A binding site built from β-strands poses a problem of desolvation. A partner can gain by covering nonpolar side chains, but every charge or backbone polar group that it takes away from water needs a new interaction in exchange. Our target is the sporulation protein YabP from Bacillota, or possibly one domain of it, and the site mixes hydrophobic and acidic residues along strands and their neighboring loops.

The target sequence: MDEFELEKEHRIEIFQREQIKIQGVIHVESFDERQVVVETDLGMLTMVGEEFHITSLDLDKGLMILEGAFTGLEYSGLDRAKMRQRDKGFLQRLFR

The starting design, a minibinder of 63 residues: MNVEEYFTEEEAFEIRREAFREFLEYLKEQGKSTKKLSAEITEEFFEWLKEYRKRKLAEKLAQ

In silico complex, binder last:
């Protein structure tokens, strides 16, 4: 057993819902303070949260480090509208 | 102010994609890497994006 599992493994590490380290990033499709979309070997990855900022990006290493309030994630092949509808604004709007 | 309320999900996504693509073209024209971005450069992008959204909103409202 040399490396853990695969040589260039896509991994996501979430620390305290505040810092997110993503490996295996091929390309950054878009980002803003509430959503980051990246391409990985396993498909497009959409990360959702609030007050996101990218503190480090290195596409040669496939590494991205985000900071912000992490809410959820979705891979390509799932409907983004369903993920957003289920996860976020409904509950918060009902309970001020 | 919540600028997102004036855009559909599809519009908001396209605006972010356009803004980032234009920012990468700008970096390339400056002779800067588009594969290694520091926190300083990514913060610069967030200011770029804020300006980009304001322009897109103004264009939409002027229609």
């Amino acid at each position: 057993m040399d490396e853990f599992e695969l040589e260039k493994e896509h991994r996501i590490e979430i620390f305290q819902r505040e810092q997110i380290k993503i490996q295996g990033v091929i390309h950054v499709e878009s980002f803003d303070e509430r959503q980051v979309v990246v391409e990985t070997d396993l498909g497009m990855l959409t990360m959702v949260g609030e007050e996101f900022h990218i503190t480090s990006l290195d596409l040669d290493k496939g590494l991205m480090i985000l900071e912000g309030a992490f809410t959820g994630l979705e891979y390509s092949g799932l409907d983004r509208a369903k993920m957003r509808q289920r996860d976020k604004g409904f509950l918060q709007r009902l309970f001020r | 102010m919540n600028v997102e309320e004036y855009f559909t999900e599809e519009e908001a996504f396209e605006i972010r994609r356009e803004a980032f693509r234009e920012f990468l073209e700008y970096l390339k024209e400056q002779g800067k890497s588009t594969k290694k971005l520091s926190a300083e450069i990514t913060e610069e992008f967030f200011e770029w994006l804020k300006e980009y959204r304001k322009r897109k909103l103004a264009e939409k409202l002027a229609q």

All structures and outcomes here are predictions from a structural model, plausible but not verified by measurement. Each variant is made from the best design so far, called the incumbent, and is judged against it.

We begin with K50→Y, in the binder's second helix. The starting design cannot be placed reliably on the target, so the lysine has no known partners. With this mutation, predicted binding holds about steady, and the starting design remains the incumbent. The variant is not reliably docked either, so we can assign no contacts to the new ring.

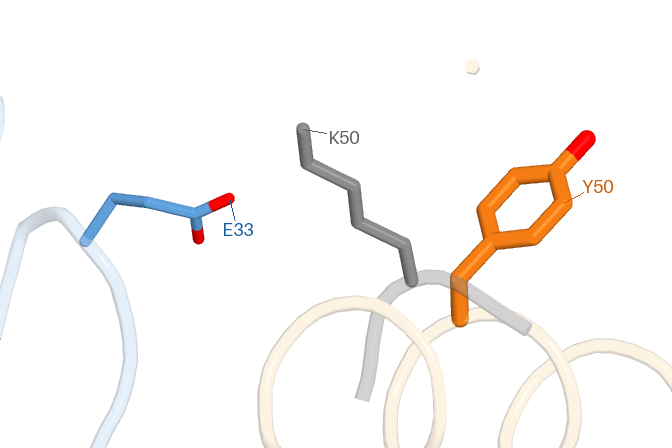
Binder K50→Y near target E33, with the old side chain in gray, the new one in orange and target residues in blue. The close-ups each come from a single predicted structure, whose polar contacts are dashed; the text counts only contacts that most of the models share.

F20→L + F45→S + R53→L alters the first helix at position 20 and the second at positions 45 and 53, none of which has an assignable contact. Together, these mutations are predicted to make the design bind worse, and they are discarded. The docking remains uncertain. Two aromatic rings and a positive charge disappear at once, and we cannot tell which loss matters.

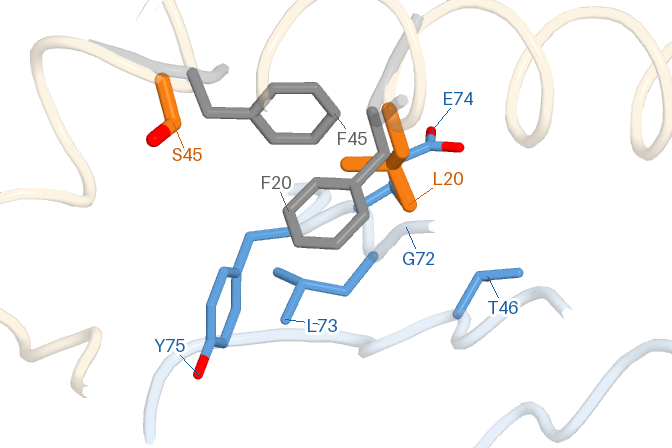
Binder F20→L and F45→S, with the old binder laid onto the new pose, near target T46, G72, L73, E74 and Y75.

F46→Y adds a hydroxyl to a ring in the second helix, again with no dependable contacts beforehand. As modeled, it appears to enhance binding, and the variant becomes the incumbent. The binder now has a defined position, with Y46 lying against target F31, D32, E33, F52 and H53 and hydrogen bonding to the backbone of F52. A plausible reading is that the ring covers surface while the hydroxyl, because hydrogen bonds are directional, favors one particular placement.

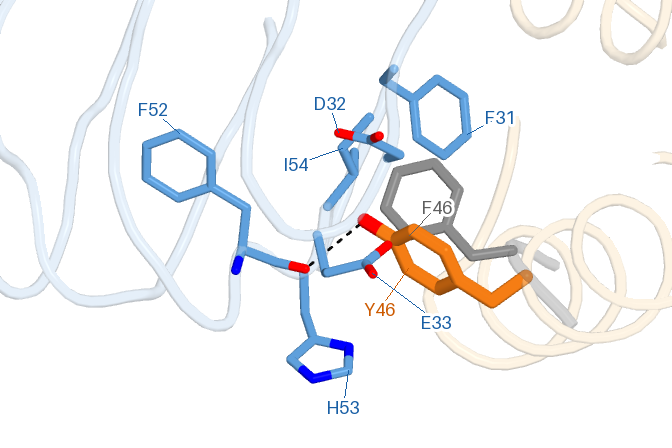
Binder F46→Y among target F31, D32, E33, F52, H53 and I54.

One turn along the same helix, L49→P replaces a leucine that rests against target D32. Computed affinity declines relative to the incumbent, so leucine stays. The variant has no dependable binding mode. Proline lacks the amide hydrogen that a helix uses for its internal hydrogen bonds, and it probably distorts the segment carrying binder Y46.

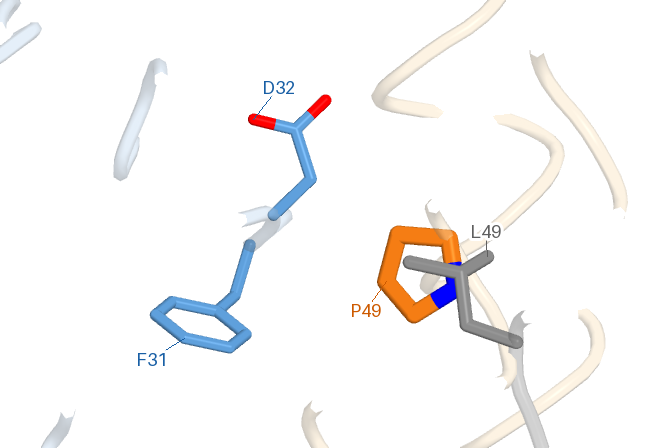
Binder L49→P beside target F31 and D32.

W48→F shrinks an aromatic residue of the second helix that makes no lasting contact with YabP. Binding stays roughly level, according to the model, and the incumbent is unchanged. Phenylalanine also stays out of the interface, which may be why either ring serves. Elsewhere, a salt bridge between binder R17 and target D87 disappears at no evident cost.

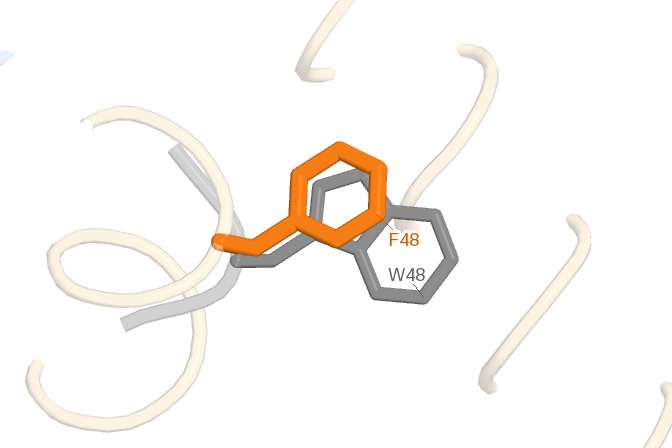
Binder W48→F, with no target residue close enough to be drawn.

F20→L, now taken alone, changes a first-helix residue that lies against target V28 and F31. The prediction is that this makes the design bind better, and the mutation is carried forward. Leucine keeps those neighbors and adds target S30, although the bridge from binder R17 to target D87 is lost here too. A branched, flexible side chain may follow this stretch of strand more closely than a flat ring does. Notice that the same mutation was part of a rejected triple on the starting design: a verdict on a group does not settle the value of each member.

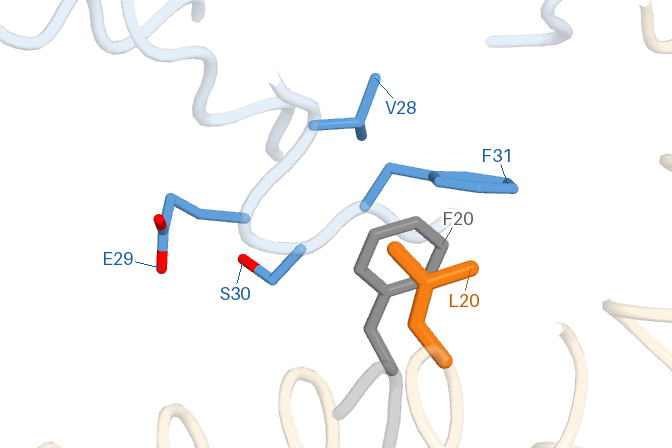
Binder F20→L beside target V28, E29, S30 and F31.

R17→W, also in the first helix, replaces an arginine that forms a salt bridge with target E29. In the model it appears to impair binding severely, and arginine is retained. The binder no longer docks convincingly. Loss of the charge pair is a likely cause, though the bulky indole may also be hard to accommodate.

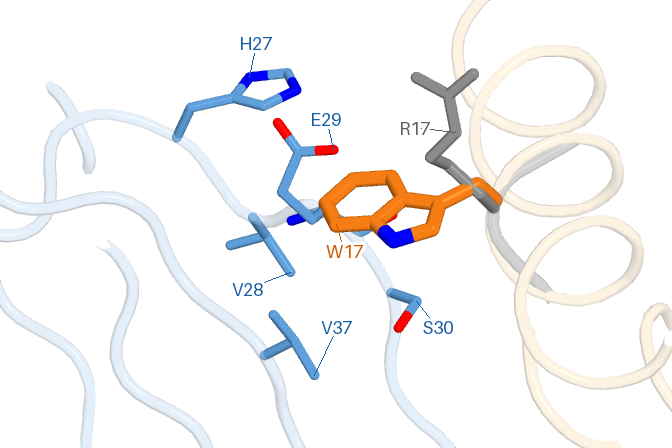
Binder R17→W, laid onto the earlier design's pose, near target H27, V28, E29, S30 and V37.

S38→D sits in the binder's strand, where serine only grazes target I54 and T55. The variant's computed affinity is on par with that of the incumbent, which stays in place. Aspartate makes the same glancing contact, suggesting that this side chain is too peripheral for the added charge to matter much.

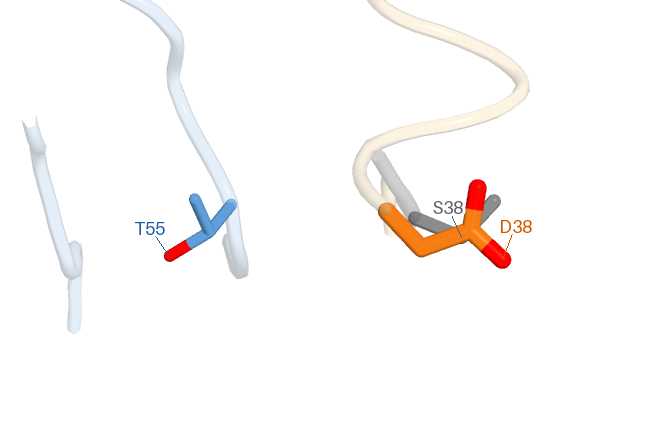
Binder S38→D near target T55.

E43→Y changes a second-helix glutamate that both touches target H53 and hydrogen bonds to it. Predicted binding hardly moves, and the mutation is not adopted. Tyrosine reproduces both interactions. Histidine can pair with a carboxylate or with a hydroxyl, so these very different side chains seem able to do the same job.

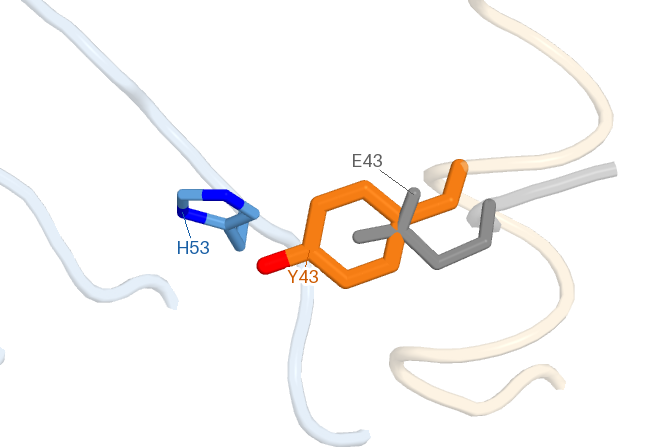
Binder E43→Y beside target H53.

F13→L removes a first-helix ring that sits against target V37. The design is expected to bind about as it did before, and the incumbent keeps its phenylalanine. Leucine merely brushes target S30, Q35 and V37. Since the looser fit has no clear cost, close packing here probably contributes only modestly.

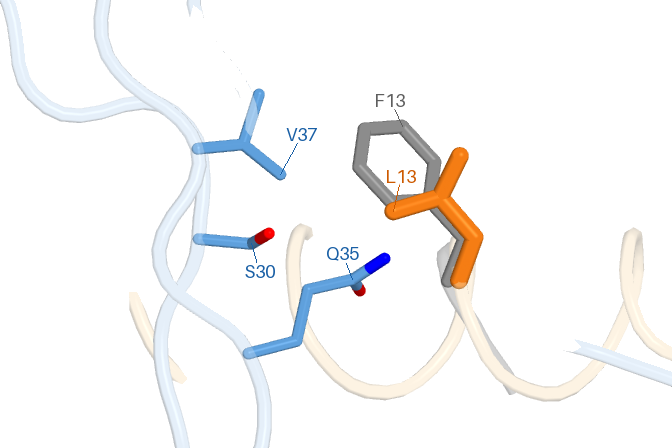
Binder F13→L near target S30, Q35 and V37.

L37→I + S38→D + W48→F combines two strand mutations with one in the second helix. Binder L37 contacts target L57 and shares a backbone hydrogen bond with it, S38 skims target I54 and T55, and W48 has no steady partner. The modeled combination appears to enhance binding, and all three mutations enter the incumbent.

I37 preserves the interactions with target L57 and also reaches I54, while D38 and F48 remain as peripheral as their predecessors. Binder A39 gains a backbone-to-backbone hydrogen bond with target I54, and binder T42 loses contact with target F31. Isoleucine is β-branched and favors extended backbones, so it may improve the pairing of strands between the chains. The other two mutations were neutral singly, but L37→I is never tested alone, and the credit belongs to the set.

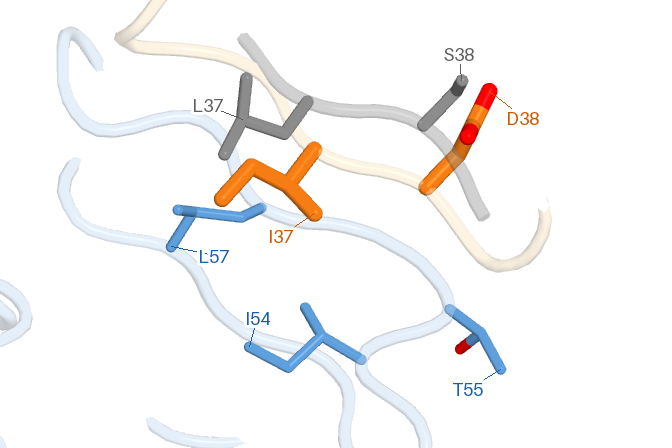
Binder L37→I and S38→D alongside target I54, T55 and L57.

R16→K exchanges one cation for another in the first helix. The arginine lies against target D32, forms a salt bridge with it and hydrogen bonds to target Q35. In silico, affinity falls far below the incumbent's, and the mutation is rejected. Lysine makes the same kinds of contact with the same partners, so the contacts do not explain the drop. Arginine's planar guanidinium may offer better hydrogen-bond geometry, but that is conjecture.

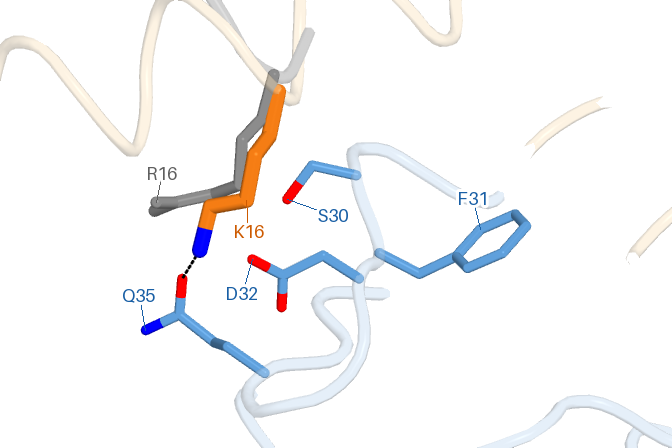
Binder R16→K near target S30, F31, D32 and Q35.

L20→V shortens the first-helix side chain that spans target V28, S30 and F31. Binding drops sharply, according to the model, and leucine stays. Valine reaches only S30. Elsewhere, binder I37 loses target I54, while binder F13 and T42 pick up target S30 and F31, respectively. Valine is probably too short, and it is also a poorer helix former. Phenylalanine and leucine both reach target V28 and F31, with leucine apparently the better shape.

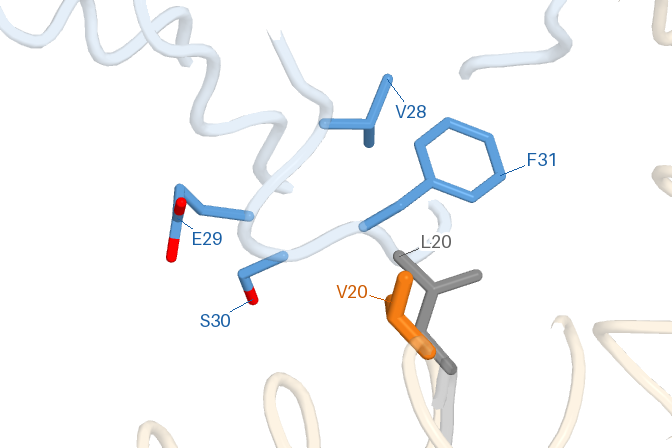
Binder L20→V beside target V28, E29, S30 and F31.

Y46→F takes the hydroxyl off the second-helix tyrosine, which in this incumbent contacts target F31, D32, E33 and H53 and hydrogen bonds to the backbones of D32 and F52. This is predicted to make the design bind far worse, so tyrosine is kept. Phenylalanine still touches all of those residues, but its side chain cannot make the hydrogen bonds. Binder L20, I37 and E43 also lose their packing against target F31, I54 and H53, respectively, although binder F13 gains target S30 and binder T42 gains target F31. We have now seen this exchange in both directions, and both point to the hydroxyl as an anchor.

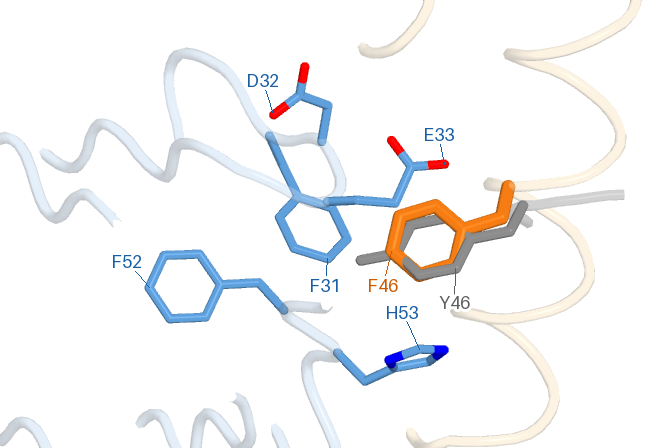
Binder Y46→F among target F31, D32, E33, F52 and H53.

Y46→H puts a smaller, polar ring in place of the same tyrosine, with its packing and its bonds to the target backbone. When modeled, it appears to impair binding greatly, and the incumbent stands. No trustworthy placement emerges. Histidine can form hydrogen bonds, but its nitrogens lie closer to the main chain than tyrosine's oxygen does and presumably fall short of the partners.

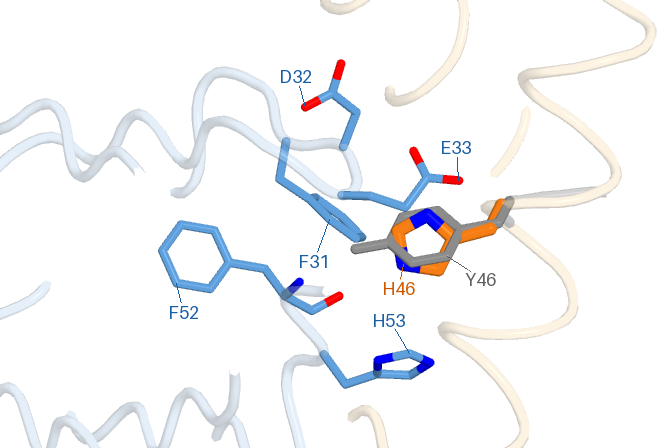
Binder Y46→H, laid onto the earlier design's pose, with target F31, D32, E33, F52 and H53.

R16→Y substitutes a neutral aromatic residue for the first-helix arginine that engages target D32 and Q35. Computed affinity declines steeply relative to the incumbent, which keeps R16. The variant has no well-defined position on YabP. Taken with the lysine result, this suggests that the site needs the reach and shape of arginine, since neither another cation nor another hydrogen-bond donor has replaced it.

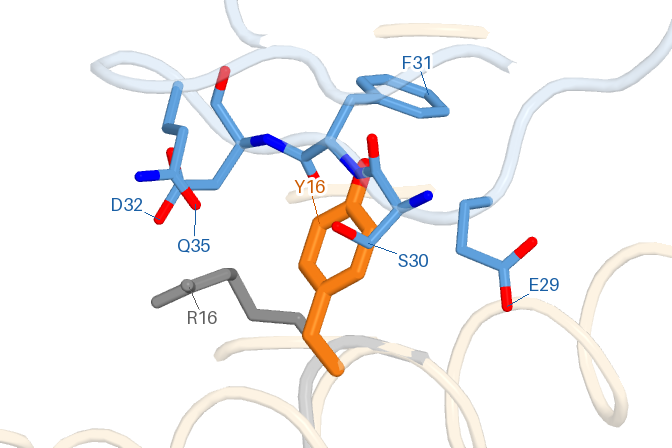
Binder R16→Y, laid onto the earlier design's pose, with target E29, S30, F31, D32 and Q35.

K36→V + I37→L + Y46→K involves both the strand and the second helix. Binder K36 forms a salt bridge with target D58, I37 contacts target I54 and pairs with L57, and Y46 bonds to the target backbone at D32 and F52. Predicted binding drops a long way, and none of the mutations is kept. The docking becomes too uncertain to give contacts. Losing tyrosine could be enough, judging from the single mutations at that position, but the strand changes may contribute.

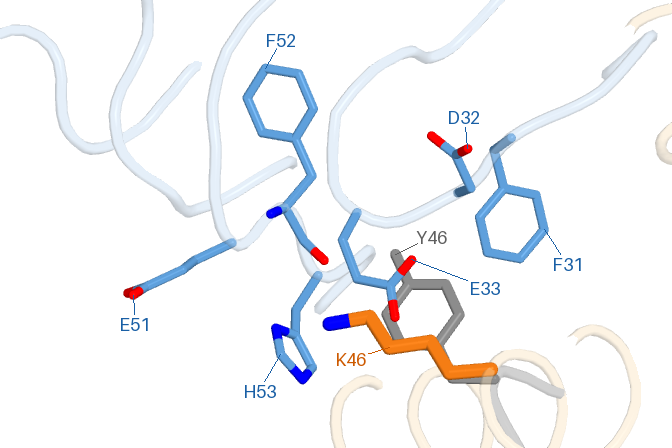
Binder Y46→K, laid onto the earlier design's pose, with target F31, D32, E33, E51, F52 and H53.

T34→P lies in the loop leading into the binder's strand, where threonine makes only faint contact with target L59. The mutation is predicted to make the design bind better, and this variant becomes the incumbent. Proline has no persistent contact with the target, so direct interactions do not account for the gain. Its ring restricts the backbone and may hold the loop in a shape suited to strand pairing. Compare L49→P, where the same residue was placed within a helix.

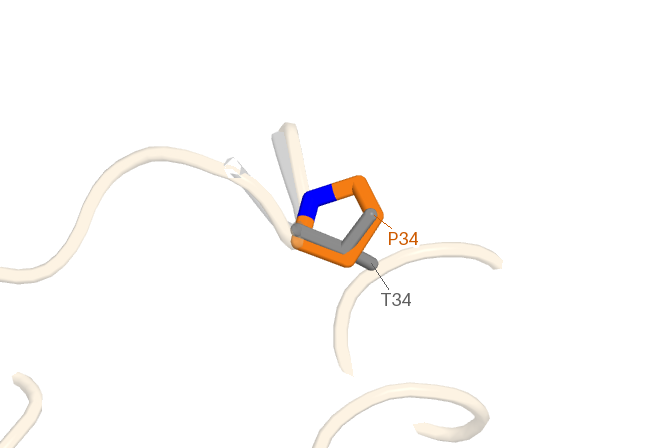
Binder T34→P, with the old binder laid onto the new pose and no target residue close enough to be drawn.

R16→K + F45→I + Y46→N changes both helices. Binder R16 engages target D32 and Q35, F45 leans on target F31, and Y46 covers target F31, D32, E33 and H53 while bonding to the nearby backbone. In the model, the combination appears to weaken binding drastically, and it is discarded. No reliable complex remains to inspect. The result agrees with the earlier losses at positions 16 and 46, but it tells us nothing separate about F45→I.

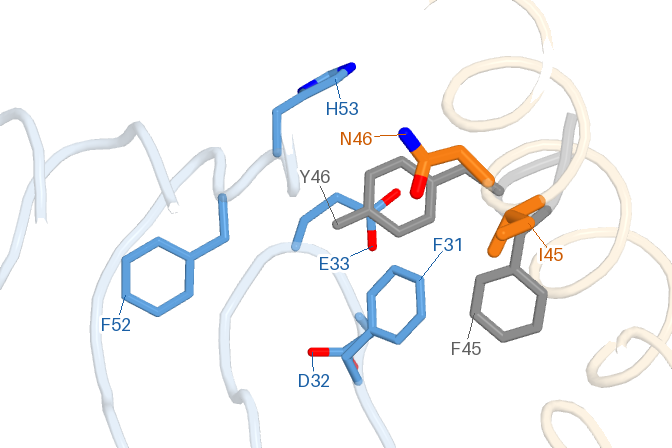
Binder Y46→N and F45→I, laid onto the earlier design's pose, with target F31, D32, E33, F52 and H53.

The best design overall therefore carries F20→L + T34→P + L37→I + S38→D + F46→Y + W48→F. It is predicted to bind far better than the starting design, and its interface is modeled with confidence.

Its sequence: MNVEEYFTEEEAFEIRREALREFLEYLKEQGKSPKKIDAEITEEFYEFLKEYRKRKLAEKLAQ

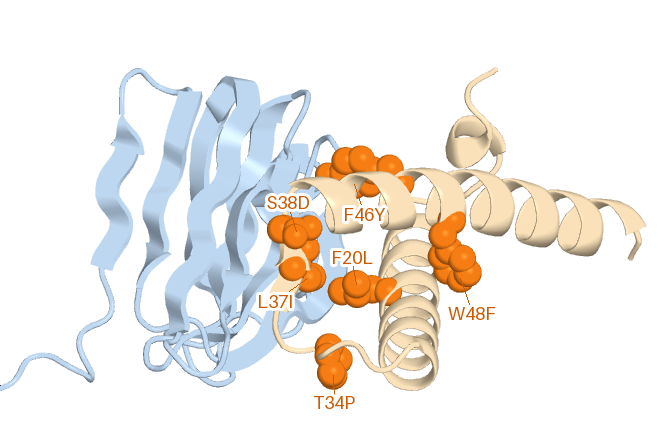
The whole final complex, with the target in pale blue, the binder in pale orange and the side chains that differ from the start as orange spheres.

What does YabP want from a binder? The predictions favor tyrosine at binder position 46, with its ring against target F31 and H53 and its hydroxyl reaching the backbone of D32 and F52. They favor arginine at binder positions 16 and 17, facing target D32 and E29, and leucine at position 20, spanning target V28, S30 and F31. They also favor a binder strand paired with the target backbone around L57, with proline in the preceding loop at position 34 and, less certainly, isoleucine at 37. Binder K35, K36 and R53 add modeled salt bridges to target D60, D58 and D32, respectively, and binder F45 adds packing against target F31, although none of these is tested alone.

The predictions tolerate the substitutions tried at binder positions 13, 38, 43 and 48. They argue against removing the hydroxyl at 46, shortening residue 20 to valine, replacing R16 or R17, and putting proline into the second helix at 49. Binder E4 remains close to the like charge of target D32, a possible repulsion that is untested. At the central positions, even exchanges usually called conservative, such as tyrosine to phenylalanine or arginine to lysine, carry a large predicted cost.